Tuning a nanobody against phage lambda protein D

The target was head decoration protein D of bacteriophage lambda: MPDKYIRLAASGGLAETEAIASSAGSGDAGKIVATDGSGKLAANLMPTGIGADTAQIIASEALAAGDLVNVWSSSGQFRVRKADGSTAGKEAHCFVLTAVAANATATCYYEGSNTAVTGLSPGVAYLSPTTAGGSTATAPTAAGQLVQVVGLAVSATCLNFNYGTPVLRS

The starting binder was this nanobody: QVQLVESGGGLVQAGGSLRLSCVVSGSVDYRSVLGWYRQAPGKQRELVAAIFREHLKIYVDSVKGRFTISKDNAKKTVYLQMNSLKPEDTADYFCNLQKYLNVGDNVWGQGTQVTVSS

A model of the two together, with the target as the first chain:
Amino acid sequence: MPDKYIRLAASGGLAETEAIASSAGSGDAGKIVATDGSGKLAANLMPTGIGADTAQIIASEALAAGDLVNVWSSSGQFRVRKADGSTAGKEAHCFVLTAVAANATATCYYEGSNTAVTGLSPGVAYLSPTTAGGSTATAPTAAGQLVQVVGLAVSATCLNFNYGTPVLRS
Amino acid sequence: QVQLVESGGGLVQAGGSLRLSCVVSGSVDYRSVLGWYRQAPGKQRELVAAIFREHLKIYVDSVKGRFTISKDNAKKTVYLQMNSLKPEDTADYFCNLQKYLNVGDNVWGQGTQVTVSS
Repeated sequence: MPDKYIRLAASGGLAETEAIASSAGSGDAGKIVATDGSGKLAANLMPTGIGADTAQIIASEALAAGDLVNVWSSSGQFRVRKADGSTAGKEAHCFVLTAVAANATATCYYEGSNTAVTGLSPGVAYLSPTTAGGSTATAPTAAGQLVQVVGLAVSATCLNFNYGTPVLRS
Repeated sequence: QVQLVESGGGLVQAGGSLRLSCVVSGSVDYRSVLGWYRQAPGKQRELVAAIFREHLKIYVDSVKGRFTISKDNAKKTVYLQMNSLKPEDTADYFCNLQKYLNVGDNVWGQGTQVTVSS
């Protein structure tokens, strides 16, 4: 439980009040904040646009932690799906750090350190044409595949993601 | 505060081209999403194309390879170049601005009609 503090209640008496670890909106105005279960400030305590460069987008399919993802239009609505170098139009735009169920809201990172990956070969990373949501160290070679640099693998477990322009292999 | 004014719609034969323009007035954050939506009679409004983060472009599958979204920052104008038009592209086309993707505060233009005759 978050720590409590003493405040002057609307009734004029003193009341013990629990600090908040996340915001439920304007009803939490004026409250004292606590760190969350990870010892950090929850993102919803920040004004819109402060923090990591992200978007909140409903996933159109289940996503695994570390997946590279494609923002697309499904039934006229923005959605995210796994990026896929085998398919024109599925170029990588973002990545996710945690697993997301289909139809749940994903936090999509446009740039940054993707630390939810394993088995990378250090060096330039490309969008994988064989593993949806994945990257590969080898530029795709088959006609119809996307060649897209998605960043720099700086270790086996960290892709420094910065998406490049996809080029369709002829 | 922010206002959007579309132009460039009209009647065109199938296989033809049109270029829609959307002039943006007011202050626009670099993280904003500028897009084109369309609504055919009896259908829901759907995203056609969006541009954000300088050069990220998204298209609905039915227009890929035929439509191109672009912007001119000096003129504060977003364009939709529509080539190889088909009768199913007939709709009202609306310019849209979102401050952040899927965050509230949508701004819409008045729309411009595109009619593609067979």

The site combined a nonpolar patch on the target's strands, made of I57, V71 and F78, with the rings of H93, Y110 and Y163 and an acidic loop residue, D53. The nanobody met it with all three CDR loops and a little framework. Residues are numbered sequentially along each chain, not by an antibody scheme.

Every structure and every verdict on binding here came from computation, not experiment. Each candidate was made from the best design so far, the incumbent, and compared with it.

The first candidate was L56I+Y100R. In CDR2, L56 had rested against the target's H93 and Y163, while Y100 in CDR3 had touched the target's T48 and G49. The pair was predicted to be very helpful, and this became the incumbent. I56 kept both partners, R100 made no lasting contact, and the target's S73 passed from binder L47 to I58, with L47 now reaching target G76. These small rearrangements do not explain so large a gain, and neither change can be credited alone.

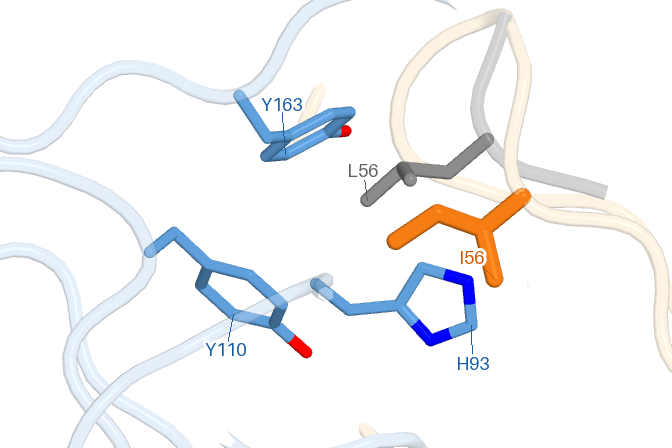
L56I beside target H93, Y110 and Y163, with the old side chain in gray, the new one in orange and target residues in blue. In every panel, a dashed line is a polar contact in that particular model; the discussion ignores those that don't recur across predictions.

Next came Y30K+F52Q+H55Y+L101F. On the target, Y30 had hydrogen-bonded to D53, F52 had touched V71 and Y110, and L101 had lain against I57 and F78; H55 had no regular partner. Predicted to be helpful, all four changes were carried forward. K30 formed a salt bridge with target D53, Q52 hydrogen-bonded to target Y110, and Y55 took over target Y163 from binder I56. F101 spanned the target's I57, V71 and F78. A positive charge facing an acid and a broader ring on a nonpolar patch both make chemical sense, though their shares of the gain are unknown.

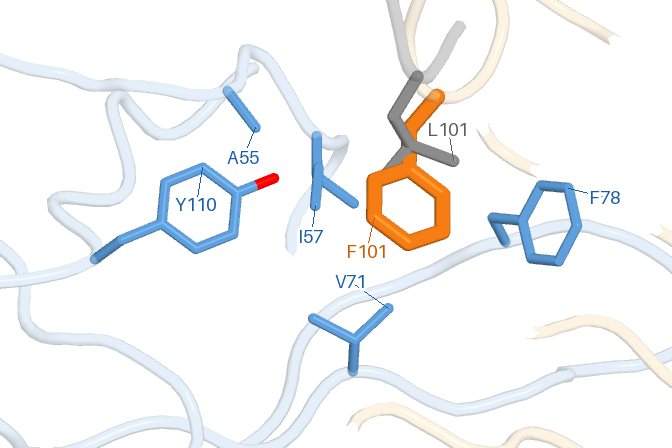
L101F with target A55, I57, V71, F78 and Y110.

Q52E+Y55M+I56T+N102V altered the residues meeting the target's rings: Q52 at Y110, Y55 at Y163, and I56 at H93 and Y110. It also replaced N102, which had touched target F78 and hydrogen-bonded to its backbone. The set was predicted to be very harmful and was dropped. No reliable bound arrangement emerged, so it is only a guess that extra charge and polarity suited those rings poorly.

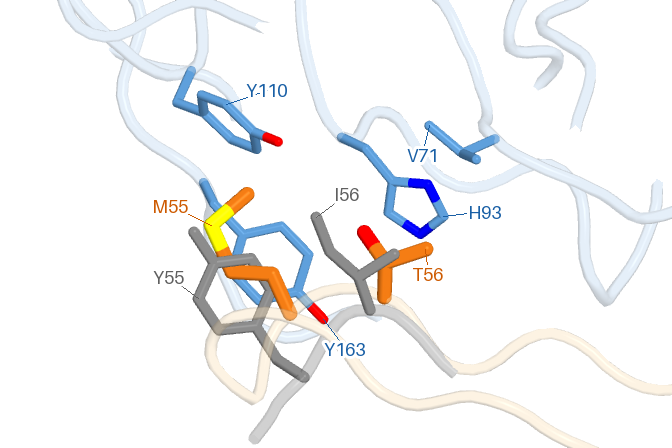
I56T and Y55M laid onto the earlier design's pose, near target V71, H93, Y110 and Y163.

N102D alone turned the amide beside target F78 into an acid. It was predicted to be harmless but no improvement, and the incumbent stayed. D102 left F78 and leaned on the target's Q56 instead, which suggests that the backbone hydrogen bond was dispensable.

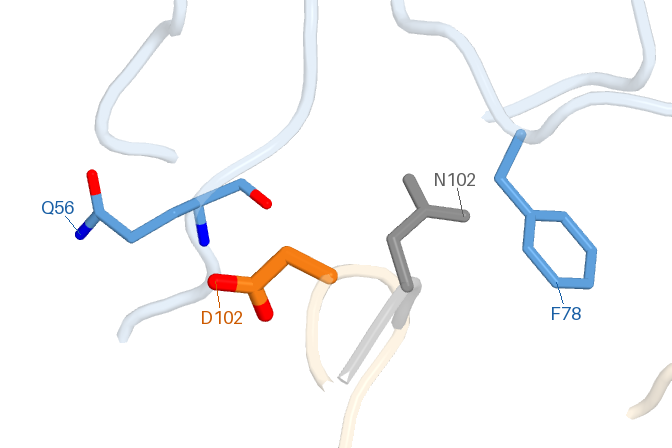
N102D with target Q56 and F78.

R100G removed a CDR3 side chain that had no consistent contact with the target. This change was predicted to be helpful and joined the incumbent. Glycine made no steady contact either, so the contacts offer no explanation. Perhaps a small, flexible residue let the loop settle more easily around its neighbor F101.

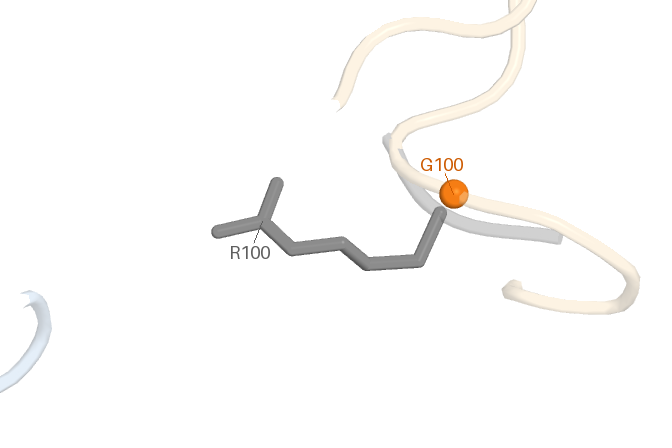
R100G, with no target residue close enough to be drawn.

In K30Y+R31F+Y55E+I58F, the first two changes replaced CDR1 residues that by now both formed salt bridges with target D53. Y55 had touched target Y163, and I58 had nestled among the target's V71, W72, S73 and F78. The combination was predicted to be strongly harmful and was discarded. The binder could not be placed with confidence. Losing two charge pairs or crowding the space around position 58 could each have contributed.

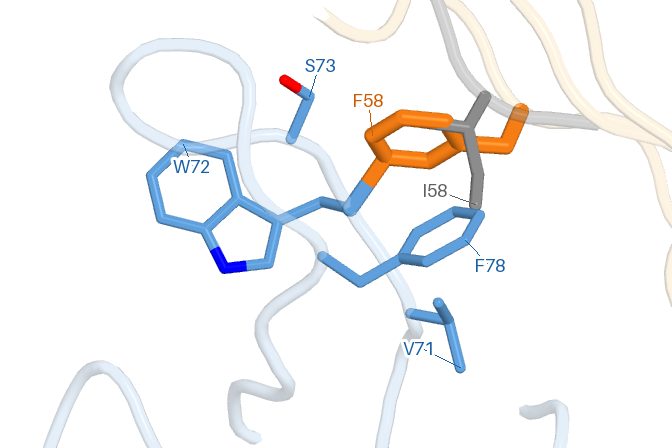
I58F among target V71, W72, S73 and F78.

V33I enlarged a CDR1 residue that only grazed target F78. The swap was predicted to be harmless, with no clear benefit, so valine remained. Isoleucine also just brushed F78, and binder F101 picked up target A55. One extra carbon apparently did little to close the gap.

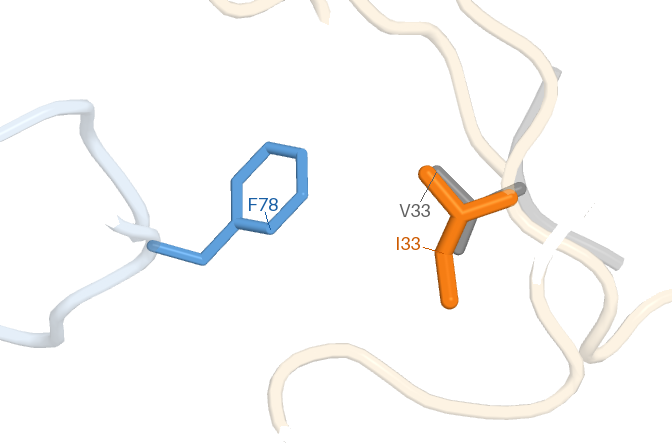
V33I beside target F78.

Q52Y+F101Y put tyrosines in place of the glutamine bonded to target Y110 and the phenylalanine covering target I57, V71 and F78. This was predicted to be very harmful, and the incumbent stood. The binder shifted on the target. Y52 still touched Y110 and hydrogen-bonded to target D53, but K30 lost its salt bridge, and Y101 left the patch to skim the target's A43, T54 and Q56. A hydroxyl is costly to bury without a partner, which may have displaced the ring, although the added bulk at 52 could also have driven the shift.

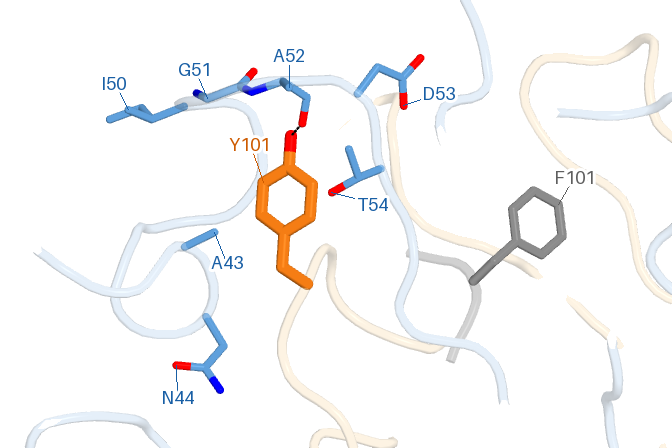
F101Y with the old binder laid onto the new pose, near target residues including A43, D53 and T54.

Y55W offered a larger ring where tyrosine had leaned on target Y163. It was predicted to be harmless, about level with the incumbent, and was not adopted. Tryptophan reached the target's H93 as well as Y163, while binder R31 lost its salt bridge to target D53. The gain and loss may have cancelled.

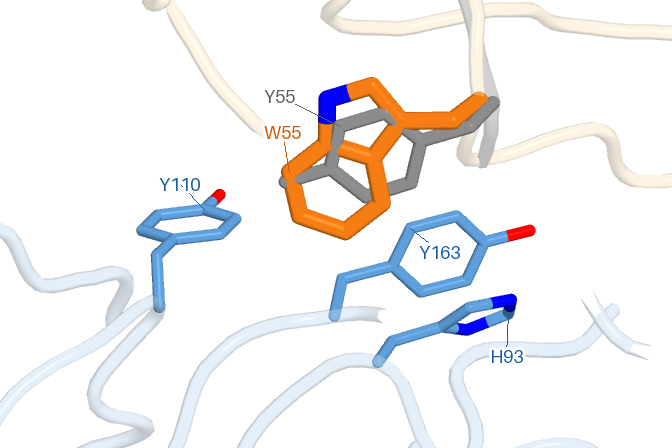
Y55W with target H93, Y110 and Y163.

A50G+R53Y+I56L+F101L followed. A50 had touched target F78, and binder R53 had paired with target D53 while lying against Y110. I56 had met the target's H93 and Y110, and F101 the nonpolar patch. Together the changes were predicted to be severely harmful, and none was kept. The model gave no trustworthy complex. Thinner packing around F78 and a missing salt bridge are plausible causes.

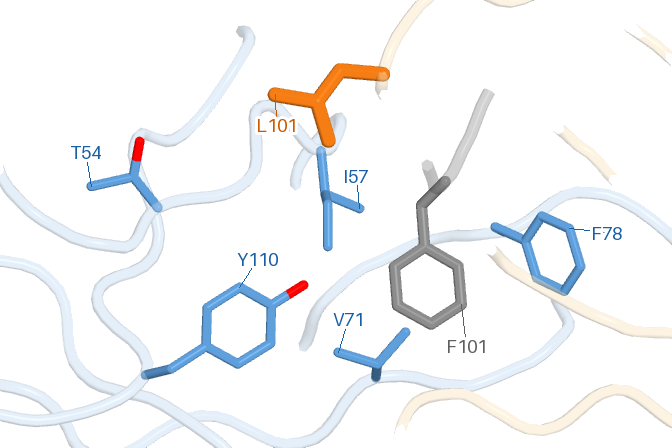
F101L laid onto the earlier design's pose, with target T54, I57, V71, F78 and Y110.

R53Y+Y55I+F101K+N102T replaced the arginine at target D53 and Y110, the ring at target Y163 and the ring on the nonpolar patch, along with N102, which now only brushed target I57 and F78. This candidate was predicted to be very harmful and was set aside. It had no dependable pose to inspect, but lysine's charge would be expected to fit badly on that patch.

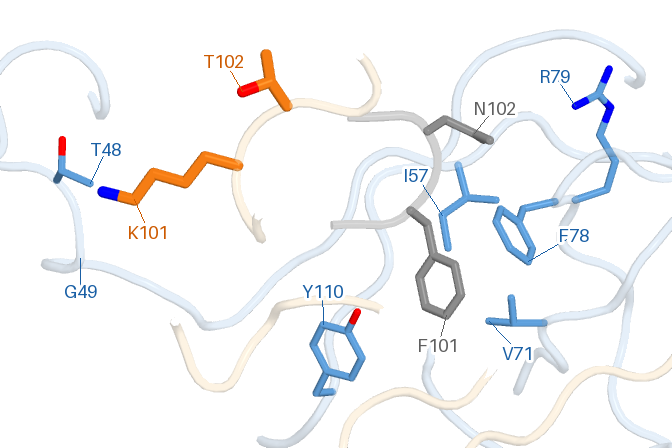
F101K and N102T laid onto the earlier design's pose, with target residues including I57, V71, F78 and R79.

R53S+I56T put small hydroxyl side chains in CDR2, where R53 had engaged the target's D53 and Y110, and I56 its H93 and Y110. The pair was predicted to be highly harmful, leaving the incumbent in place. S53 merely grazed target Y163, while T56 kept H93 and hydrogen-bonded to Y163. Binder Y55 gained a hydrogen bond to target T165, but the salt bridges from both R53 and K30 were gone. The new polar contacts seemingly could not repay the lost charge pairing and packing.

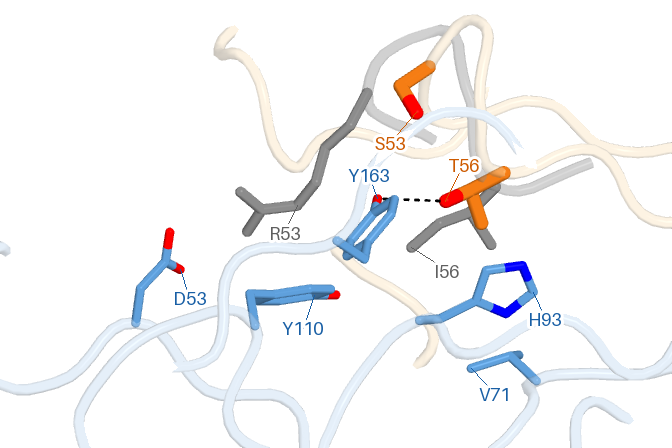
I56T and R53S with target D53, V71, H93, Y110 and Y163.

Q52F+F101I restored the starting residue where Q52 had bonded to target Y110, and replaced the ring lying across target I57, V71 and F78. It was predicted to be harmful and was not retained. F52 touched Y110 without the hydrogen bond, and I101 held I57 and F78 but missed V71. Either loss could account for the decline.

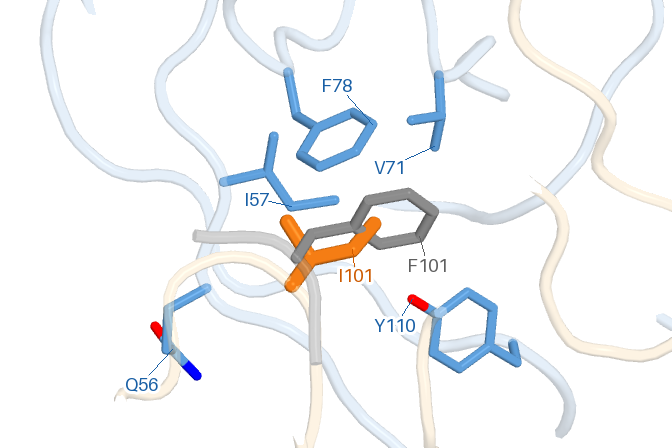
F101I with target Q56, I57, V71, F78 and Y110.

With R31Q+Y55F+F101S+N102Q, the affected contacts were R31's salt bridge to target D53, Y55's contact with target Y163, F101's cover of the patch and N102's light touch on its edge. The result was predicted to be very harmful, and the incumbent held. No convincing placement was found. Serine would leave much of the nonpolar patch uncovered, a likely cost, though it was not tested alone.

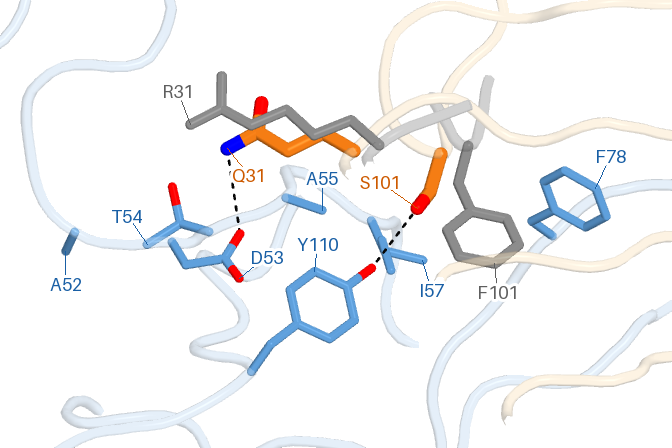
F101S and R31Q with target residues including D53, I57, F78 and Y110.

K30R+R31N+Y55R+F101I changed both CDR1 partners of target D53, together with the rings on target Y163 and on the patch. Predicted to be strongly harmful, it was passed over. R30 kept the salt bridge, N31 hydrogen-bonded to D53 and touched target Y110, and R55 lay against Y163 and bonded to its backbone. I101 again fell short of target V71. That gap and one fewer salt bridge may have mattered, but with so much preserved, the contacts only partly explain the size of the drop.

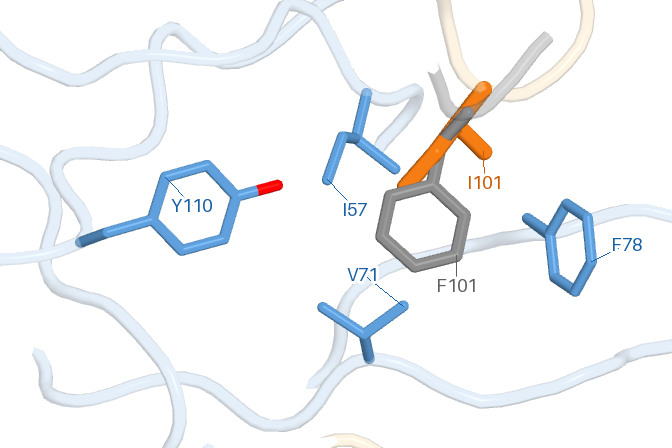
F101I beside target I57, V71, F78 and Y110.

R53G+Y55D+I58P+N102G replaced R53 at target D53 and Y110, Y55 at target Y163, I58 at target V71, W72, S73 and F78, and the loosely engaged N102. These changes were predicted to be very harmful and were rejected. The binder's position was too uncertain to read contacts from. Glycine at 53 removed a charged side chain, and proline may have distorted the backbone at 58.

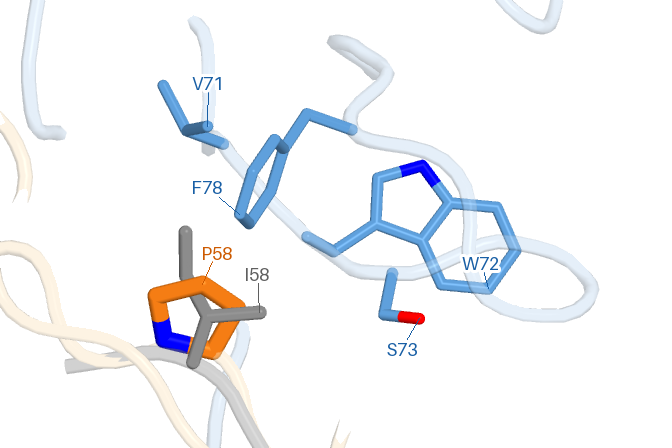
I58P laid onto the earlier design's pose, with target V71, W72, S73 and F78.

The best design overall was the incumbent established by R100G. It carried Y30K+F52Q+H55Y+L56I+Y100G+L101F relative to the start, and it was predicted to bind far better, with a confidently modelled interface.

Its sequence was: QVQLVESGGGLVQAGGSLRLSCVVSGSVDKRSVLGWYRQAPGKQRELVAAIQREYIKIYVDSVKGRFTISKDNAKKTVYLQMNSLKPEDTADYFCNLQKGFNVGDNVWGQGTQVTVSS

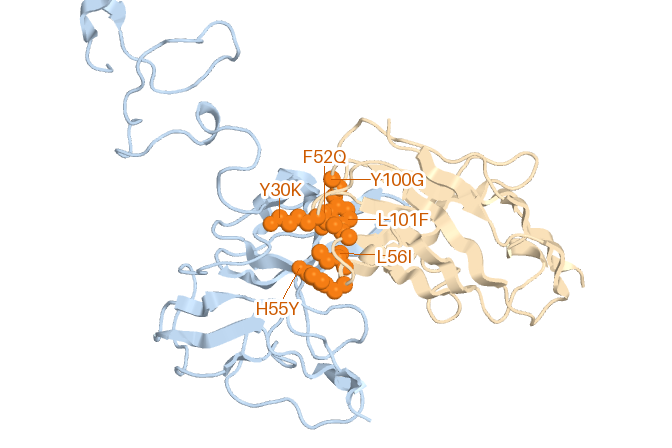
The whole final complex, with the target in pale blue, the binder in pale orange and side chains that differ from the start as orange spheres.

The predictions favored a binder that covered the target's nonpolar patch with phenylalanine at 101 and isoleucine at 58, supported by L47 and A50 around target F78. They also favored positive side chains at binder positions 30, 31 and 53, all facing target D53. At the target's rings, the preferred set was a hydrogen-bonding glutamine at 52 for Y110, isoleucine at 56 for H93 and Y110, and an aromatic residue at 55 for Y163, where tyrosine and tryptophan did about equally well. Glycine was preferred to arginine at 100, while positions 33 and 102 each tolerated a swap of similar size.

The predictions argued against giving up those positive charges, putting a smaller or more polar residue at 101, or placing phenylalanine or proline at 58. Each of those warnings came from candidates with several changes, so they are patterns to respect and not verdicts on single residues.